The binder covers a surface of helices, strands and loops, where aromatic and aliphatic side chains lie among polar and charged ones. This surface belongs to the target, a GNAT family acetyltransferase from Fervidobacteriaceae, and the binder is an 80-residue minibinder. All structures and binding changes here are computed predictions, not experimental observations.

Target: MEIKITDKEMLEISFEDLKNFSETRMIHIPRKIVMNFIENGEVIGFVNFDMRYFNKNAYITYYLIPEERGKGKGKLMLREAVNFAFNELNLERLTAEVYEYNIKSINLLKRFGFKLEGQIRKGKYHDGKYYDILIYGLLKEERAG

Starting binder: GRPKSPYFFSPEVLAAMADTLAFIIEHSRSTEEAYREVLAFFSPRIAEQVLAFAARHLRLSPRLRRRVRRVLEAVRRRLQ

Predicted structure:
């Protein structure tokens, strides 16, 4: 048996088999959608959606520029993302991965009704240390409003 | 309250969403099934935008384009 290490699969996967592997391997389905938040003509932050269309799920991450932090705008951005996901994209759930030390994000997620579902042990390397990545989920029927 | 912000989709995102809906429609057995599946993915408002883009801008076979337009008409009726 020969082993060859490449950056792509050397096999073409049938559409039928692809459904059993991952939705993200479908060529023509957009995996990433970004909500950009703009104030006074300037982009202040974004929410990324890493889409799982057939599973009605998306992985979200968000970023707010430093000078806009601590002003309640993270709460606004997450509210808009949750509303868009459930009202416009008809998702059944959202998934958020948060570094265990990011207490502000954890508290914000909990405020929106996200529940802890698991962790990825040593999922994050930072400054010589490994940290866990916490997995939070929000079901459509669980949103706090 | 209800979200009020308008959603502005870049042409790239619209094209990718349109490819997705065209794929769904192509593999559906009927206009009714296609309509149901499309609305399982997007609200009527978003579906209308995406289908209109697909009908106008995607390179579709004549048969698929007709099917896309039928679903688009159904979505537009839902919005009235």
């Amino acid at each position: 048996m020969e082993i060859k290490i490449t950056d792509k699969e050397m096999l073409e996967i049938s559409f039928e088999d692809l459904k059993n592997f991952s939705e993200t391997r479908m060529i023509h389905i957009p995996r990433k959608i970004v909500m950009n938040f703009i104030e006074n003509g300037e982009v202040i932050g974004f929410v990324n959606f890493d889409m799982r269309y057939f599973n009605k799920n998306a992985y979200i991450t968000y970023y707010l520029i430093p000078e806009e932090r601590g002003k309640g705008k993270g709460k606004l951005m997450l509210r808009e993302a949750v509303n868009f996901a459930f009202n416009e994209l008809n998702l059944e759930r959202l998934t958020a991965e948060v570094y265990e030390y990011n207490i502000k994000s954890i508290n914000l997620l909990k405020r929106f009704g996200f529940k802890l579902e698991g962790q990825i042990r040593k999922g994050k390397y930072h400054d010589g240390k490994y940290y866990d990545i916490l997995i939070y989920g929000l079901l459509k029927e669980e949103r706090a409003g | 309250g209800r979200p009020k912000s308008p959603y502005f989709f870049s042409p790239e995102v619209l094209a990718a969403m349109a490819d997705t809906l065209a794929f769904i429609i192509e593999h559906s057995r009927s206009t009714e099934e296609a309509y149901r599946e499309v609305l399982a993915f997007f609200s009527p408002r978003i579906a209308e935008q995406v289908l209109a883009f697909a009908a106008r801008h995607l390179r579709l076979s004549p048969r698929l384009r007709r099917r896309v337009r039928r679903v688009l008409e159904a979505v537009r009726r839902r919005l009235q």

At the start, the binder's first helix lies against target F15, I29 and P30, and its second helix meets target Y53, F54, K56 and N90. The following loop and third helix gather around target E88, while binder Y7 and F9 rest on target F84.

## Mutant 1: A16→Q

Would A16→Q, in the first helix, improve on the starting design?

Prediction: Yes, a large improvement. Alanine only rests on target P30. The longer glutamine lies against target R31 and Y53, hydrogen-bonding to Y53 and the backbone of target K32. Its amide probably supplies the polar partner this spot needs. Binder I24 also gains contact with target F54. The swap is carried forward.

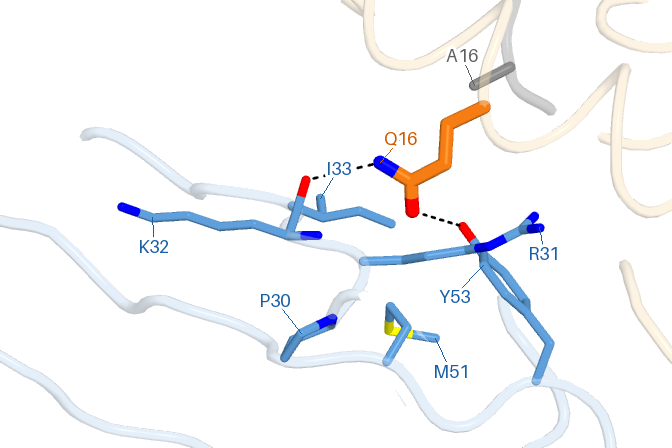
A16→Q near target P30, R31, K32 and Y53, with the old side chain gray, the new one orange and target residues blue. The close-ups each come from a single predicted structure, whose polar contacts are dashed; some don't hold up in repeat predictions, and the text doesn't count them.

## Mutant 2: Q16→Y

After Q16→Y, does the binder attach better than the best design so far?

Prediction: No, it attaches far less well. Glutamine's hydrogen bonds disappear, and tyrosine touches only target P30. Binder V13 loses target I33, and binder F23 and I24 lose target F54. Tyrosine has a hydroxyl, but its rigid ring probably cannot place it where the amide sits. Q16 stays.

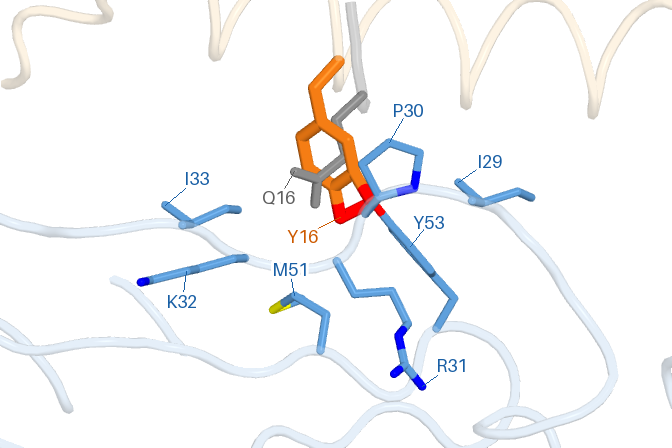
Q16→Y beside target P30, R31, K32 and Y53.

## Mutant 3: H27→R

What is the effect of H27→R on binding?

Prediction: Neutral. At this first-helix position, arginine leans on target F15 just as histidine does, suggesting that the contact does not require a ring. A backbone hydrogen bond from binder A40 to target K56 is lost at no clear cost. H27 stays.

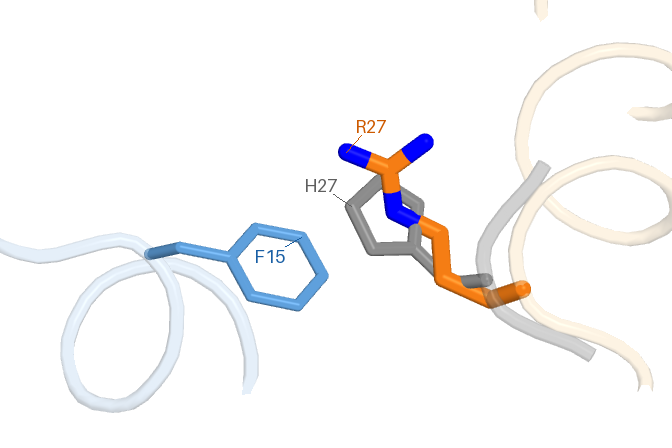
H27→R next to target F15.

## Mutant 4: F42→H

Would trading the best design so far for the F42→H mutant improve binding?

Prediction: No, a setback. In the loop after the second helix, phenylalanine nestles against target Y53 and L89, with a backbone hydrogen bond to target N90. Histidine only grazes them, probably because it is too small and polar for this site. Binder F23 also loses target L18, and binder A40 its bond to target K56. F42 stays.

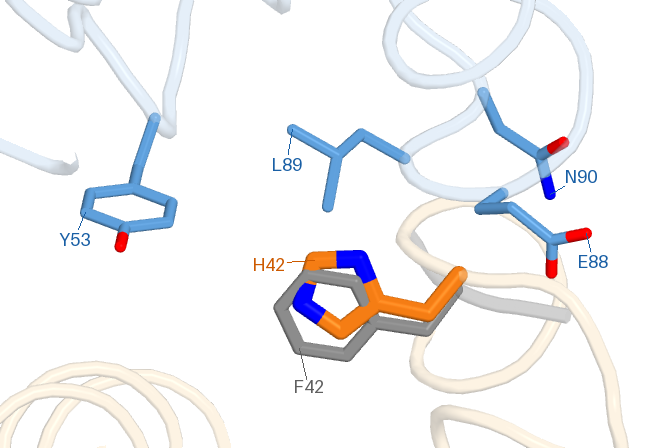
F42→H among target Y53, E88, L89 and N90.

## Mutant 5: Q16→Y and F41→V

With Q16→Y and F41→V together, does the binder attach better than before?

Prediction: No, it attaches far less well. In the best design so far, Q16 makes its hydrogen bonds and F41, in the second helix, lies against target Y53, F54 and K56. The mutant cannot be placed reliably on the target, so its contacts are unknown. Q16→Y is very costly alone, leaving valine's share unclear. Neither swap is kept.

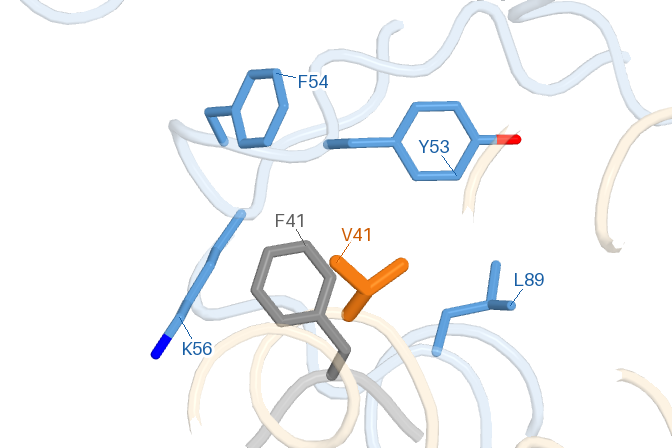
F41→V with target Y53, F54, K56 and L89.

## Mutant 6: I24→V and I46→L

How does pairing I24→V with I46→L affect binding?

Prediction: Positive. In the first helix, the smaller valine keeps isoleucine's contact with target F54. In the third, leucine keeps the contact with target E88. Binder A40 loses its bond to target K56. These contacts do not explain the gain, and neither swap can be credited separately. Both are carried forward alongside Q16.

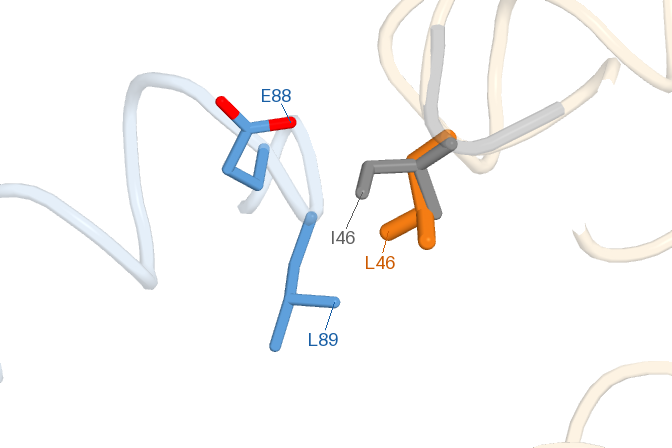
I46→L beside target E88 and L89.

## Mutant 7: F23→Y and F42→Y

Would F23→Y with F42→Y improve on the best design so far?

Prediction: No, it is a lateral change. Each ring gains a hydroxyl. In the first helix, Y23 keeps target F15 but trades target L18 and F54 for I29. Y42 retains phenylalanine's contacts and adds a hydrogen bond to target Y53.

Meanwhile, binder Q16 loses its own bond to that tyrosine and shifts from target R31 to P30. Binder E37 gains a salt bridge with target K19, and binder V24 leaves target F54. Gains and losses may cancel. Neither swap is kept.

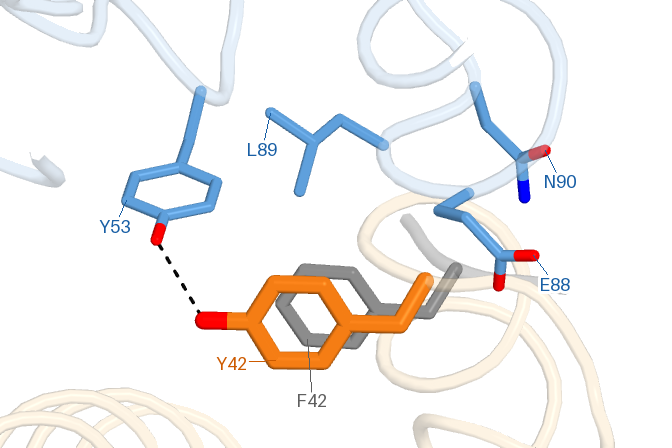
F42→Y among target Y53, E88, L89 and N90.

## Mutant 8: F41→Y

Does the binder attach better after F41→Y?

Prediction: No, about as before. Tyrosine lies against target Y53, F54 and K56, as phenylalanine does, although binder V24 loses target F54. The shared ring seems to do the work, with the hydroxyl merely tolerated. F41 stays.

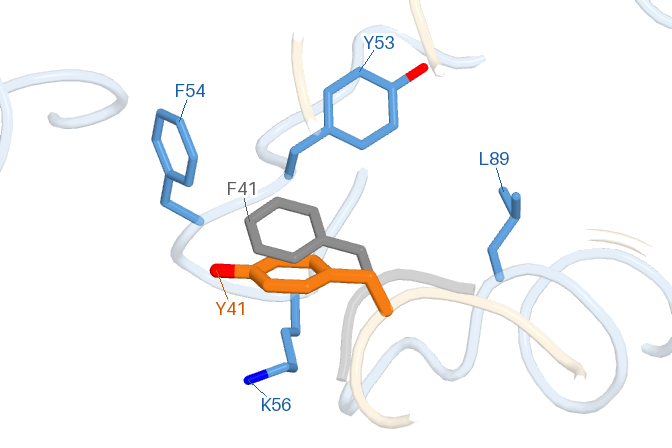
F41→Y near target Y53, F54 and K56.

## Mutant 9: Q16→F

What is the effect of Q16→F on binding?

Prediction: Negative, and strongly so. Phenylalanine touches only target P30, giving up glutamine's contacts with target R31, K32 and Y53. Binder F41 also loses target K56. The ring cannot replace the amide's hydrogen bonds, and added hydrophobic bulk apparently does not compensate. Q16 stays.

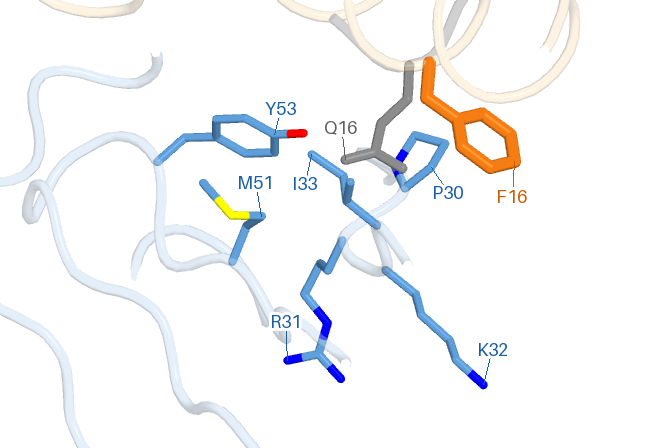
Q16→F beside target P30, R31, K32 and Y53.

## Mutant 10: F42→Y

Would F42→Y on its own improve on the best design so far?

Prediction: No, it is a sideways step. Tyrosine keeps the old contacts and hydrogen-bonds to target Y53, while binder Q16 again loses that bond and moves from target R31 to P30. Binder T20 and F23 pick up target I29, and F23 leaves target F54. Target Y53 seems to exchange one partner for another, which could explain the lack of gain. F42 stays.

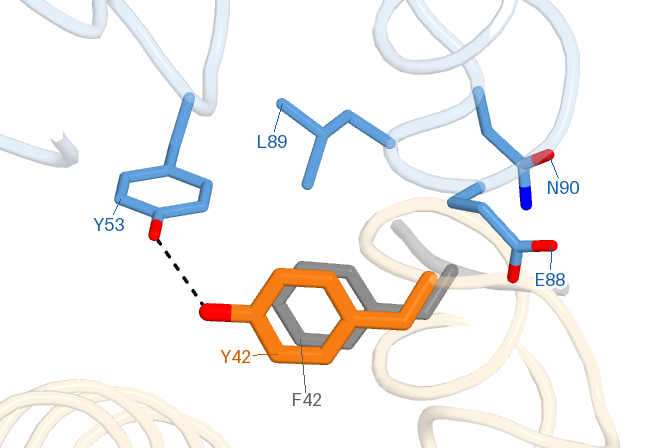
F42→Y with target Y53, E88, L89 and N90.

## Mutant 11: F23→Y and H27→R

What is the effect of combining F23→Y and H27→R?

Prediction: Neutral. Y23 keeps target F54 but lets go of target F15 and L18. R27 has no lasting partner, whereas histidine rests on target F15. Losing these contacts at little cost suggests that this part of the first helix contributes only modestly. Neither swap is kept.

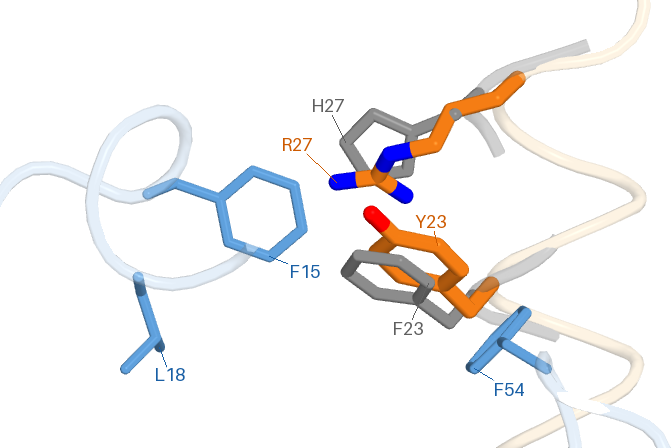
F23→Y and H27→R near target F15, L18 and F54.

## Mutant 12: T20→L

After T20→L, does the binder attach better than before?

Prediction: Yes, it attaches better. Threonine, one helical turn from binder Q16, touches target Y53, while leucine reaches both target Y53 and F54. A longer, nonpolar side chain probably covers these aromatic rings more fully. Binder Q16 also adds target P30, and binder F23 adds target I27. L20 is carried forward with Q16, V24 and L46.

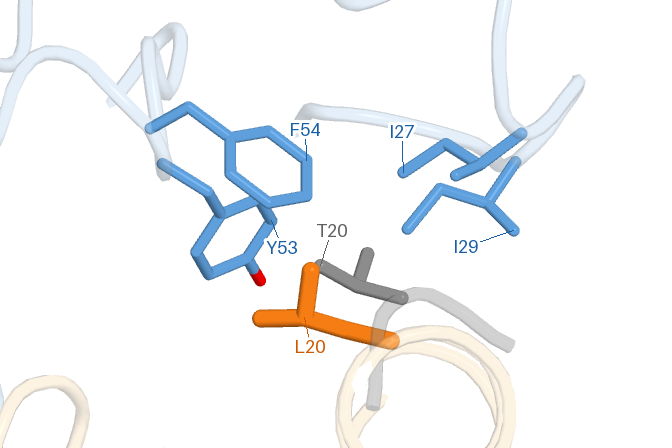
T20→L among target I27, I29, Y53 and F54.

## Mutant 13: F42→W

Would replacing the best design so far with the F42→W mutant improve binding?

Prediction: No, a large setback. Tryptophan retains the contacts with target Y53 and L89 and the backbone bond to target N90, but binder Q16 no longer packs against Y53. The larger ring may crowd the site, though the contacts alone do not explain so large a drop. F42 stays.

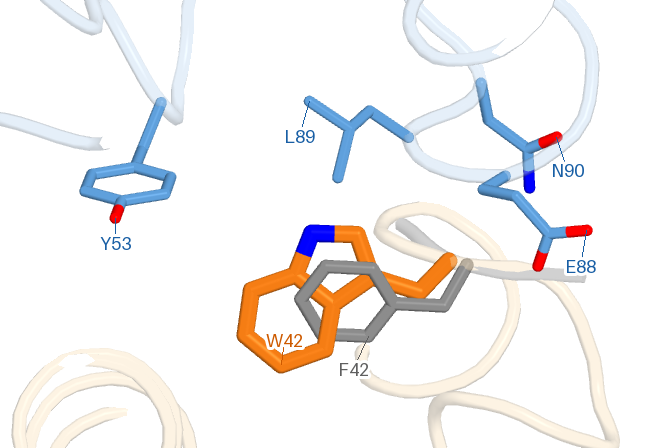
F42→W beside target Y53, E88, L89 and N90.

## Mutant 14: D19→Q and F23→Y

Does the binder attach better with D19→Q and F23→Y?

Prediction: No, about as before. In the first helix, aspartate only brushes target I29, and glutamine only brushes target I29 and P30, so removing the charge may matter little. Y23 keeps target F15 and F54 but loses target I27. Neither swap is kept.

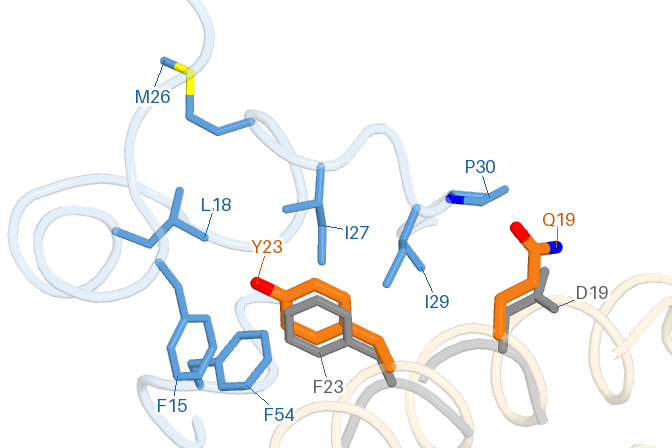
D19→Q and F23→Y near target F15, I27, I29, P30 and F54.

## Mutant 15: F42→R

What is the effect of F42→R on binding?

Prediction: Negative, by a wide margin. Arginine keeps target L89 and the backbone bond to target N90 but loses target Y53. Binder Q16 stops packing against target R31 and Y53, and binder L20 leaves target F54, although binder F23 gains target I29. A flexible, charged chain is probably a poor substitute for a flat ring between these hydrophobic surfaces. F42 stays.

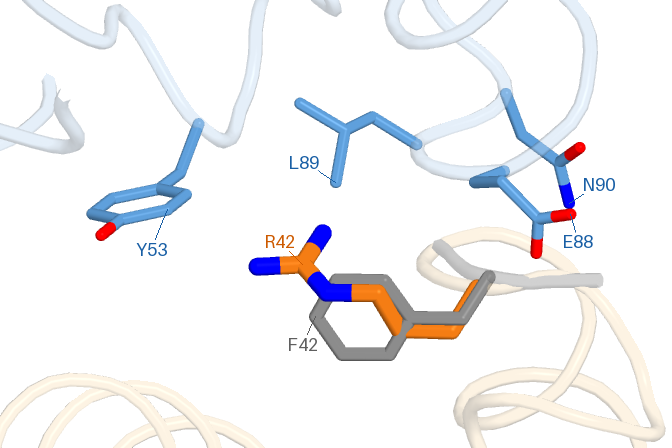
F42→R among target Y53, E88, L89 and N90.

## Mutant 16: Q16→F

Would Q16→F improve on the best design so far, now that it carries L20?

Prediction: No, a large setback. Phenylalanine keeps only target P30, losing target R31 and the hydrogen bonds to target K32 and Y53. Binder F42 also loses target Y53. The neighbouring leucine apparently does not remove the need for the amide. Q16 stays.

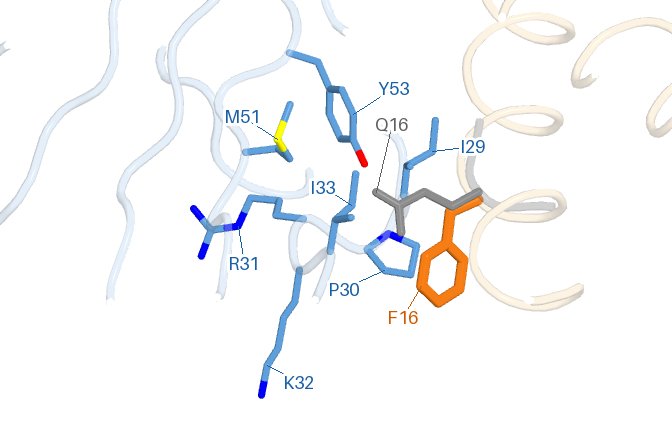
Q16→F with target I29, P30, R31, K32 and Y53.

## Mutant 17: S43→F

After S43→F, does the binder attach better than before?

Prediction: No, it attaches far less well. This loop serine hydrogen-bonds to target E88 through both backbone and side chain. Phenylalanine lies against target N87, E88 and N90 but makes neither bond. Binder L39 also loses its backbone bond to target N90, and binder F23 and V24 lose target I27 and F54, respectively. The bulky ring probably pushes the loop out of bonding position. S43 stays.

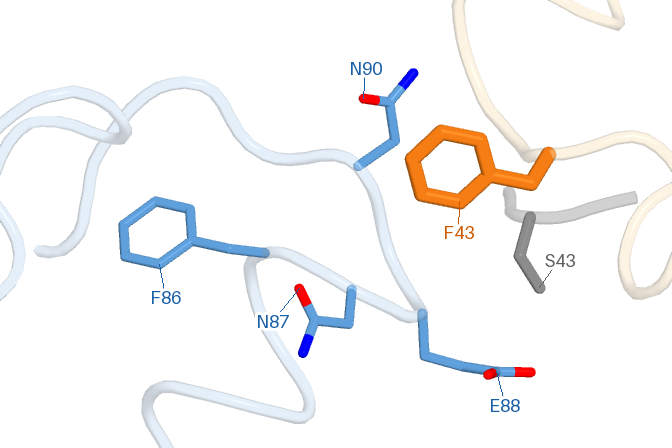
S43→F beside target F86, N87, E88 and N90.

## What this target wants from a binder

The best design overall is mutant 12, which carries A16→Q, T20→L, I24→V and I46→L. It is predicted to bind far better than the start, and its interface is modelled with confidence.

Final binder: GRPKSPYFFSPEVLAQMADLLAFVIEHSRSTEEAYREVLAFFSPRLAEQVLAFAARHLRLSPRLRRRVRRVLEAVRRRLQ

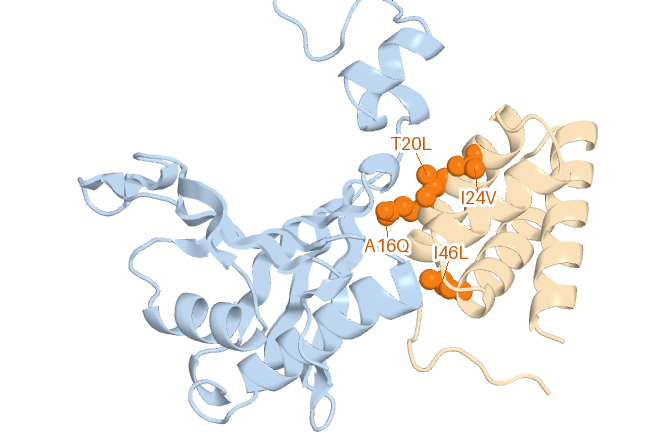
The whole final complex, with the target pale blue, the binder pale orange and side chains that differ from the start as orange spheres.

The predictions favor a binder that surrounds target Y53 and F54 with nonpolar side chains while keeping its hydrogen bonds to target K32, E88 and N90. On the binder, that means leucine over threonine at 20, and phenylalanine or tyrosine at 41 and 42. Valine at 24 and leucine at 46 are favored as a pair, while positions 19, 23 and 27 tolerate the swaps tried without benefiting.

The predictions are most demanding at binder positions 16, 42 and 43. Position 16 calls for glutamine's long, polar reach, so avoid alanine, phenylalanine and tyrosine there. Position 42 calls for a single six-membered ring, so avoid histidine and especially tryptophan or arginine. At 43, the predictions favor a small, hydrogen-bonding serine over a bulky ring beside target E88.